# Binder design against a GIY-YIG domain-containing protein

Target, from an Acidobacteriota bacterium: MPFTGSGYAFDQATIATVYEVGAVYGLFKPSARAGWSDCLYVGKTDNLRRRLAEHLSNPPVAGATQFFAEVLASEQHRAEREAALLLEFQPPKNAGILVKHH

Starting minibinder, 92 residues: MVLILALEVDINESRPREILALKGAKVFYSERRRKYYVVWFVDVPDDMSEEEARRLAERILDRKRVLLERRLRRFGVKLFTIVRRYRPSRDN

Modelled complex:
């Protein structure tokens, strides 16, 4: 299952080792709950290294220290997977969510 | 612009056929949340207001929700409606 484990450090040294591939990704910070991480941002890109480097120098959210990624070569699969991750993690950055209990 | 319309389904049945048979839906299971998501993508004008988008989404999802609740009645399900506004891009 992608987006599992401790993730990768969101820093320059780690990003330099990342491949230039299509991916979906998430930016996270450690949660107050031990062993958990809070999702701050979800995105997709056709070049993971470039996009993470862009975010490192101009962050879309404050406080991200970790990232997770899932390699997906197809733009259509990336778009569908990004939507699934947005629904699953509900990161605050993309607030426009209407949520209603039934 | 695209509306991501979803029903979040809390159910104890593995791969219920009633969820998989919904017309036009993409269905996925989140192992982390232990829930199914039944998802539709609706293209809308870029200038549609948030209130117009909410009303359209509620109309569509209320019909889907009632149908799915009936099909899943024997499983004692709970459903959440989720709507997200989404602007497609090569990079996000």
């Amino acid at each position: 299952m992608p987006f599992t484990g401790s993730g990768y450090a969101f820093d320059q040294a780690t990003i330099a080792t990342v491949y230039e591939v299509g991916a979906v990704y998430g930016l996270f910070k450690p949660s107050a709950r031990a062993g958990w991480s809070d999702c701050l941002y979800v995105g997709k890109t056709d070049n993971l290294r470039r996009r993470l480097a862009e975010h490192l120098s101009n962050p879309p959210v404050a406080g991200a220290t970790q990232f997770f990624a899932e390699v997906l070569a197809s733009e259509q699969h990336r778009a569908e997977r990004e939507a699934a991750l947005l629904l699953e993690f509900q990161p605050p950055k993309n607030a426009g969510i209407l949520v209603k209990h039934h | 612009m695209v509306l991501i319309l979803a029903l979040e389904v809390d159910i104890n049945e593995s791969r219920p056929r009633e969820i998989l048979a919904l017309k036009g839906a993409k269905v996925f299971y989140s192992e982390r949340r232990r829930k199914y998501y039944v998802v539709w993508f609706v293209d809308v004008p870029d200038d549609m207001s948030e209130e117009e988008a909410r009303r359209l989404a509620e109309r569509i999802l209320d019909r889907k929700r009632v149908l799915l609740e009936r099909r899943l009645r024997r499983f004692g399900v709970k459903l959440f409606t989720i709507v997200r506004r989404y602007r497609p891009s090569r990079d996000n």

The binder's sheet lies against a target helix bearing A83, A84 and L87 among acidic E80, E82 and E88. Its fourth strand pairs with target L98–H102, and its tail reaches target K44 and R50. All structures and binding outcomes here are computed, and none comes from an experiment.

Each candidate is built from and compared with the reference, the best design so far. Replacements are always in the binder.

## Candidate 1: T81I, V83I, N92H

Q: Binder T81 and V83 form backbone hydrogen bonds with target K100 and L98, while N92 bonds to target Y25, K44, R51 and E82. What do two isoleucines and a histidine do?

A: They are expected to enhance affinity, and all three enter the reference. The pose shifts: I81 pairs with target L98, I83 has no steady contact, and H92 keeps the old bonds while packing against target K44. Binder F41 also gains target A79 and E80. The sheet may sit better, though no single replacement can be credited.

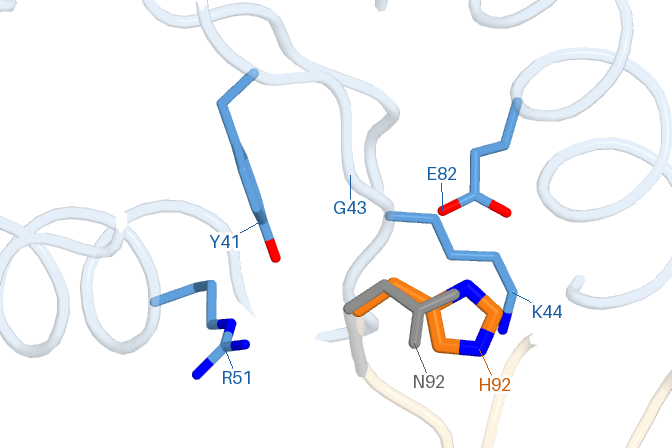
N92H near target K44, R51 and E82, with the old side chain gray, the new one orange and the target blue. The close-ups each come from a single predicted structure, whose polar contacts are dashed; a bond that most other predictions lack is treated as absent in the text.

## Candidate 2: S30I, Y37W, I81A

Q: Binder S30 hydrogen-bonds to target E88, Y37 rests on target L87, and I81 pairs with target L98. How does redistributing bulk among them fare?

A: A large reduction in affinity is expected. I30 and W37 both contact target L87, but A81 loses the strand pairing. Alanine favors strands less than isoleucine, which may contribute.

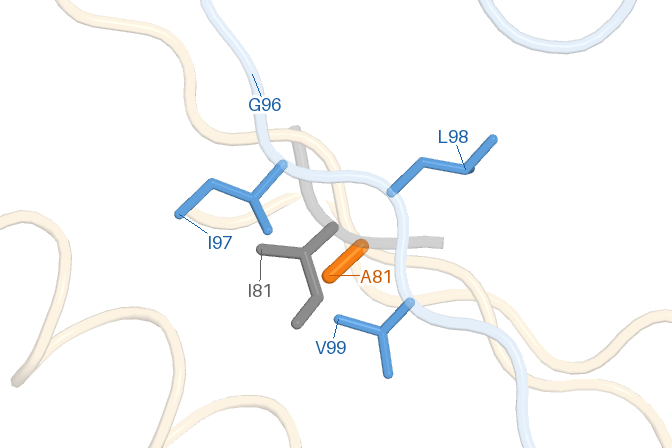
I81A beside target I97, L98 and V99.

## Candidate 3: Y37V, I81H

Q: Binder Y37 covers target L87, and I81 bonds to target L98's backbone. What follows from valine and histidine here?

A: The pair is expected to reduce affinity sharply, and no reliable pose emerges. Valine may be too short to cover the leucine, or polar histidine may unsettle the strand.

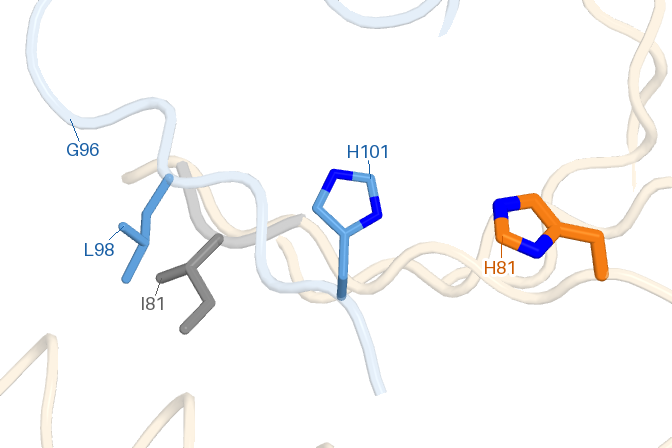
I81H overlaid on the reference pose, near target G96, L98 and H101.

## Candidate 4: A6T, F41E

Q: Binder A6 touches target L87, and F41 lies across target A79, E80 and A83. What happens with polar side chains at both?

A: Expected affinity falls steeply, and the binder's placement is uncertain. Glutamate would put negative charge on a largely nonpolar patch beside target E80, a plausible cause.

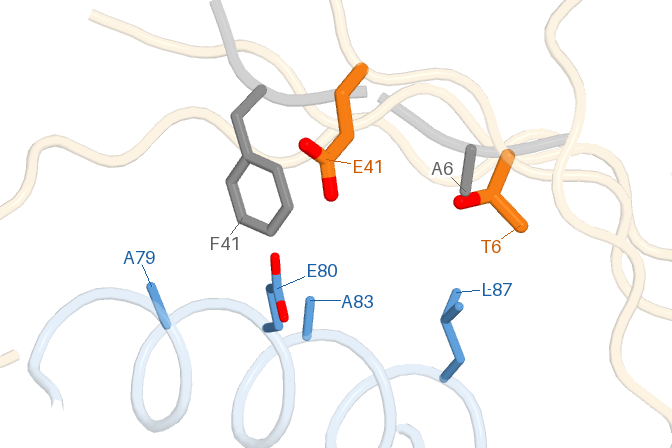
F41E and A6T with target A79, E80, A83 and L87.

## Candidate 5: K26N, E31I

Q: Binder K26 forms a salt bridge with target E80, while E31 grazes target M1. What is the effect of removing both charges?

A: It is expected to reduce affinity. N26 hardly reaches target E80, and I31 finds no lasting partner. The lost bridge probably matters, although another forms between binder E58 and target K100.

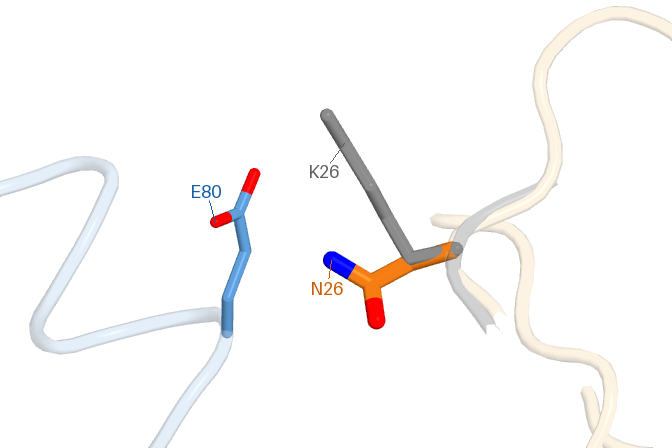
K26N next to target E80.

## Candidate 6: R32E, R84Q, R90I

Q: Binder R32 and R84 make salt bridges with target E88 and E82, and R90's backbone bonds to target K44. What if all three arginines go?

A: The change is expected to reduce affinity greatly. I90 keeps the backbone bond, but Q84 makes only glancing contacts and E32 sits near like-charged target E88. The acidic helix seems to favor positive partners.

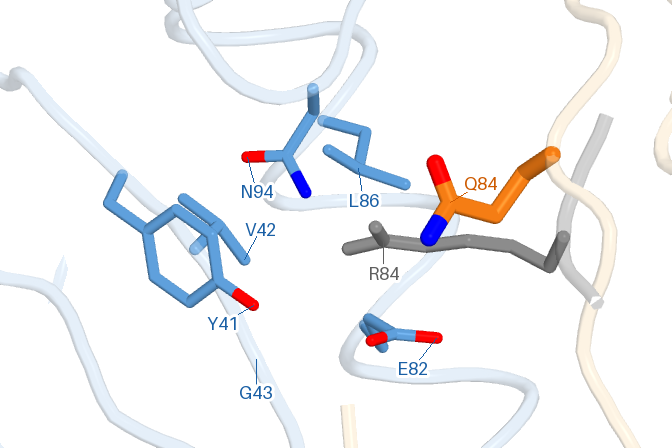
R84Q near target V42, E82, L86 and N94.

## Candidate 7: L79K, I81S

Q: Binder L79 brushes target L98–K100, and I81 pairs with target L98. How do lysine and serine compare?

A: Lower affinity is expected. The pose moves, neither new residue holds a contact, and binder F80 and I82 lose their packing on target L87 and L86. A more polar strand may lie less securely.

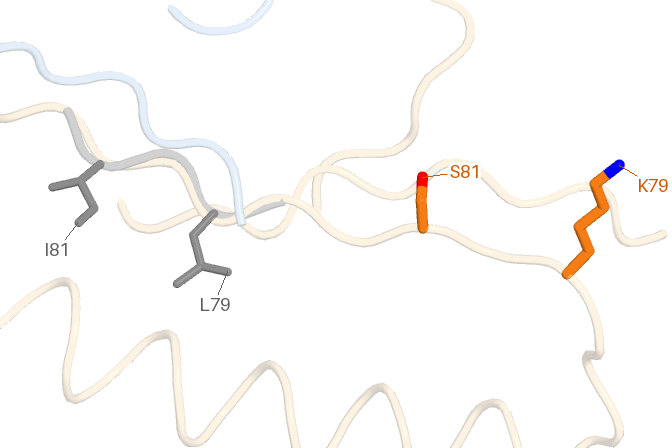
I81S and L79K, with the reference overlaid on the new pose and no target residue close enough to draw.

## Candidate 8: E31Y, I82Q, H92Q

Q: Binder E31 skims target M1, I82 packs against target L86 and L87, and H92 bonds to target K44 and E82, among others. What do a tyrosine and two glutamines bring?

A: They are expected to reduce affinity severely, with no dependable pose. Polar glutamine at 82 may suit the two leucines poorly, though the other replacements could contribute.

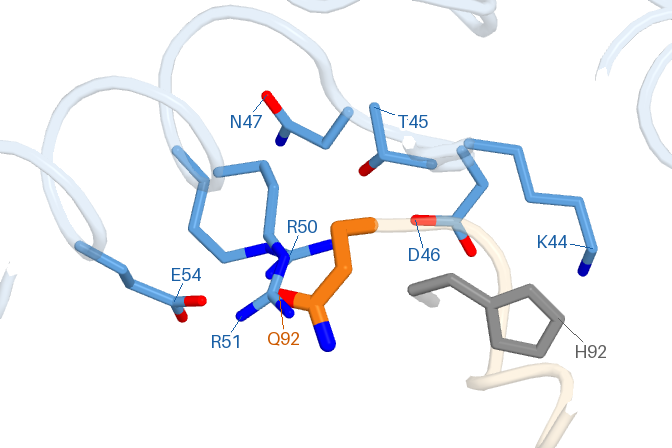
H92Q overlaid on the reference pose, near target K44, T45, R50 and R51.

## Candidate 9: I81T, R84K, H92N

Q: Binder I81 pairs with target L98, R84 engages target V42's backbone and E82, and H92 packs on target K44. What comes of restoring two starting residues and using lysine at 84?

A: Expected affinity drops far below the reference. In a shifted pose, T81 loses the pairing, N92 keeps its hydrogen bonds, and K84 contacts target L98 instead of its former partners. Charge alone may not substitute for arginine's branched hydrogen-bonding group.

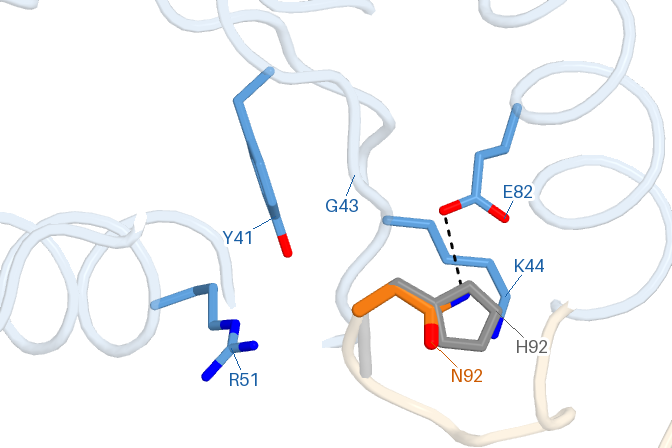
H92N among target Y41, K44, R51 and E82.

## Candidate 10: F28W, Y37W, L79S

Q: Binder F28 contacts target A84 and L87, Y37 also meets target L87, and L79 is peripheral. How do two tryptophans and a serine perform?

A: Affinity is expected to stay about the same, so the reference stands. W28 covers target A83 and A84, W37 retains target L87, and S79 remains marginal. This suggests Y37W was not the main problem in candidate 2.

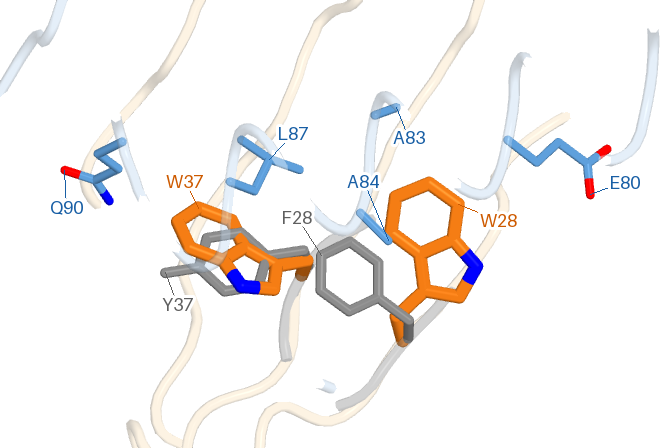
F28W and Y37W with target A83, A84 and L87.

## Candidate 11: E8Q, V39P

Q: Binder E8 lightly touches target Q90, as V39 does target A83 and L87. What do glutamine and proline change?

A: They are expected to reduce affinity drastically, and the complex cannot be placed with confidence. Proline lacks a backbone NH and may disrupt the binder's own sheet.

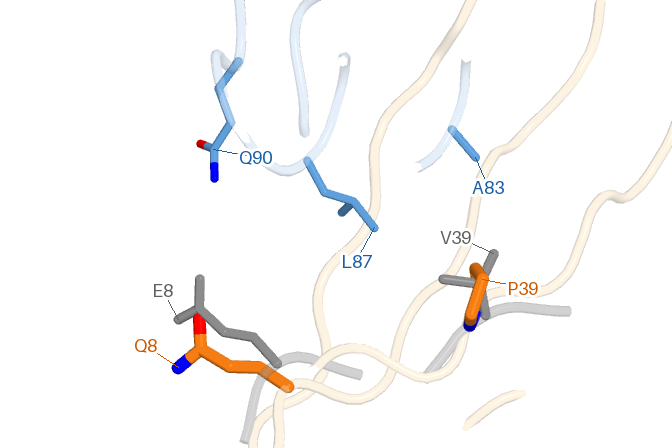
V39P and E8Q near target A83, L87 and Q90.

## Candidate 12: K26H, R33V, E58S

Q: Binder K26 bridges to target E80, R33 bonds to the backbone of target L87 and E88, and E58 has no steady partner. What results from three smaller or shorter side chains?

A: A much lower affinity is expected. H26 hydrogen-bonds to target E80 without a salt bridge, while V33 and S58 hold no contact. Valine cannot cap the helix end as arginine probably does.

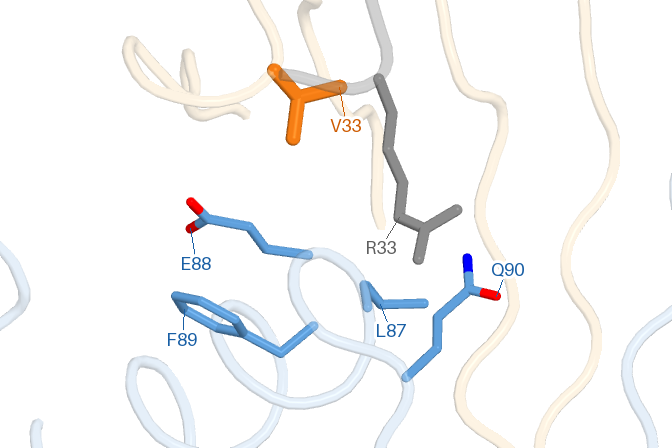
R33V beside target L87, E88, F89 and Q90.

## Candidate 13: F28M, S30A

Q: Binder F28 sits on target A84 and L87, and S30 hydrogen-bonds to target E88. How do methionine and alanine fare?

A: Together they are expected to enhance affinity, and both join the reference. M28 spans target E80, A83 and A84, and A30 packs against target E88. Binder Y29 gains a backbone bond to target M1, and E31 packs on target M1 and P2. Slimmer side chains may let this strand settle closer.

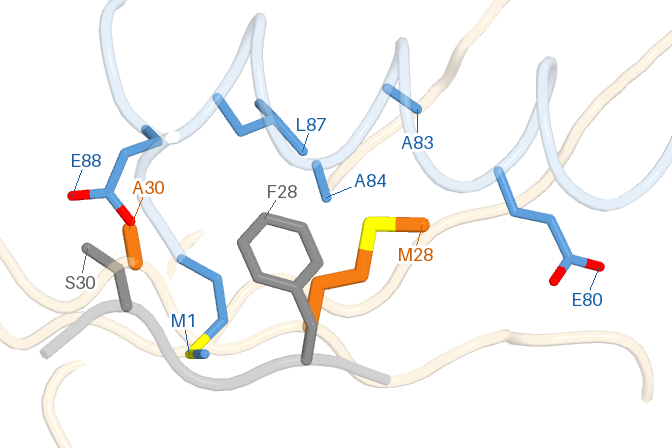
F28M and S30A with target E80, A83, A84 and E88.

## Candidate 14: Y29L, D62E, Y86F

Q: Binder Y29 pairs with target M1, D62 has no stable contact, and Y86 packs on target K44 and bonds to target E82. What do these replacements do?

A: Affinity is expected to fall substantially. L29 keeps its pairing and E62 stays unengaged, but F86 moves to target L87, Q90 and A95. Binder I81 and R84 lose bonds to target I97 and V42. The tyrosine hydroxyl may anchor this region.

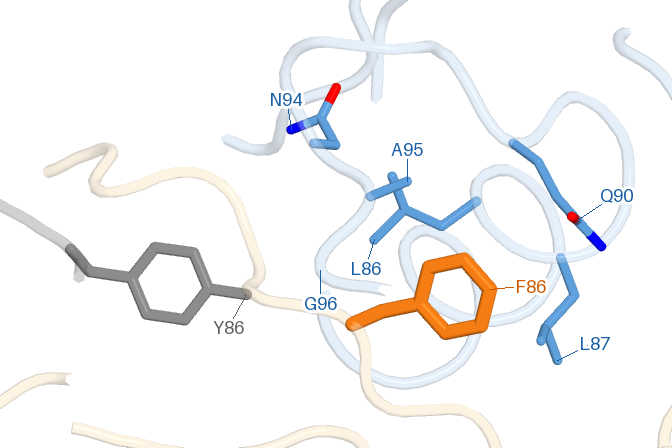
Y86F near target L87, Q90 and A95, with the reference overlaid on the new pose.

## Candidate 15: I4W, R32F, Y86E

Q: Binder I4 touches target A83, R32 packs on target P2, E88 and F89, and Y86 meets target K44 and E82. What about two aromatics and an acid?

A: The combination is expected to reduce affinity. W4 and F32 broaden their packing, and E86 forms a salt bridge with target K44 but lies near acidic target E75 and E82. That repulsion, plus lost bonds from binder I81 and R84, may outweigh the gains.

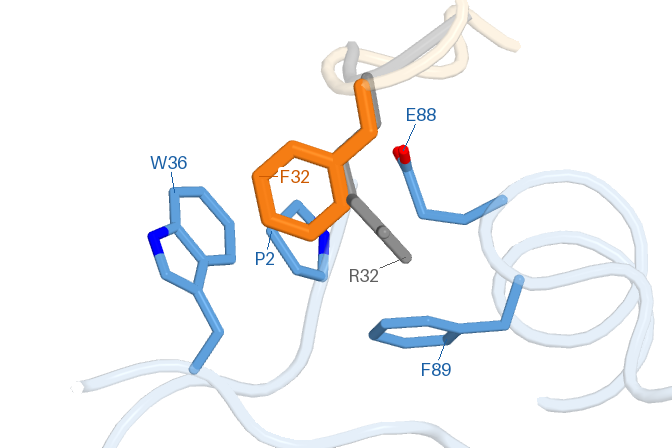
R32F with target P2, W36, E88 and F89.

## Candidate 16: A30S, R33H, R84E

Q: Binder A30 touches target E88, R33 bonds to the backbone of target L87–F89, and R84 engages target V42, E82 and L86. How do serine, histidine and glutamate compare?

A: They are expected to reduce affinity heavily, leaving no trustworthy pose. E84 would face target E82 with the same charge, and histidine may be too short to cap the helix.

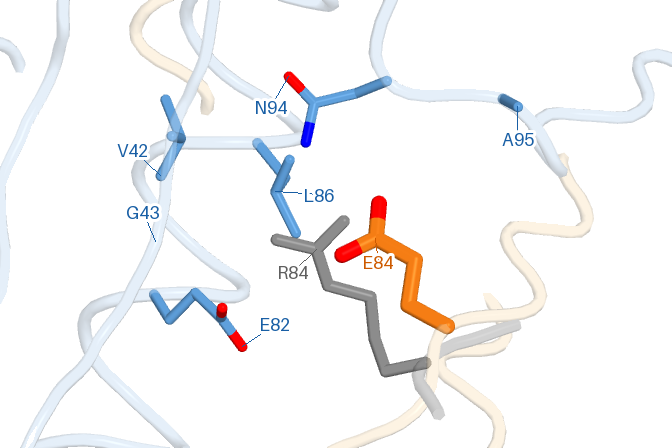
R84E overlaid on the reference pose, near target V42, E82 and L86.

## What the target wants

Candidate 13 is best overall, carrying F28M, S30A, T81I, V83I and N92H. Its interface is confidently modelled, and its predicted affinity far exceeds the starting design's.

Final sequence: MVLILALEVDINESRPREILALKGAKVMYAERRRKYYVVWFVDVPDDMSEEEARRLAERILDRKRVLLERRLRRFGVKLFIIIRRYRPSRDH

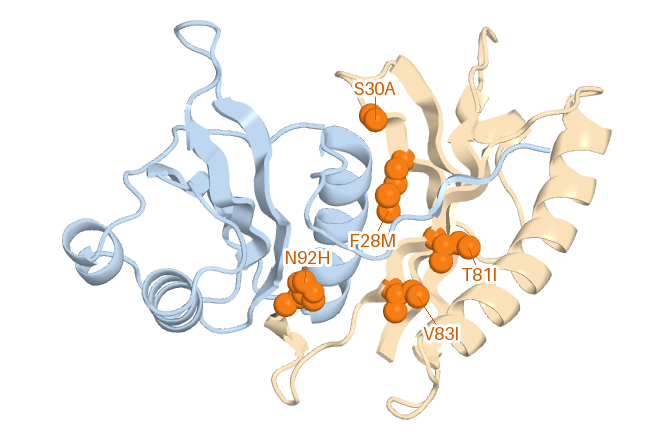
The final complex, with the target pale blue, the binder pale orange and changed side chains as orange spheres.

Every candidate combines replacements, so individual preferences remain inferences. The predictions favor nonpolar cover for target A83, A84, L86 and L87, supplied by binder M28, F41, F80, I82 and an aromatic at 37, with small A30 alongside. They favor binder I81 in the strand pairing with the target's C-terminal segment, and Y86 and H92 near target K44.

Around that core, they favor binder K26 opposite target E80, R84 opposite target E82, and R33 at the helix end. They disfavor acids facing the target's glutamates, small or polar residues at binder 81, polar ones at 41 or 82, and proline within the sheet.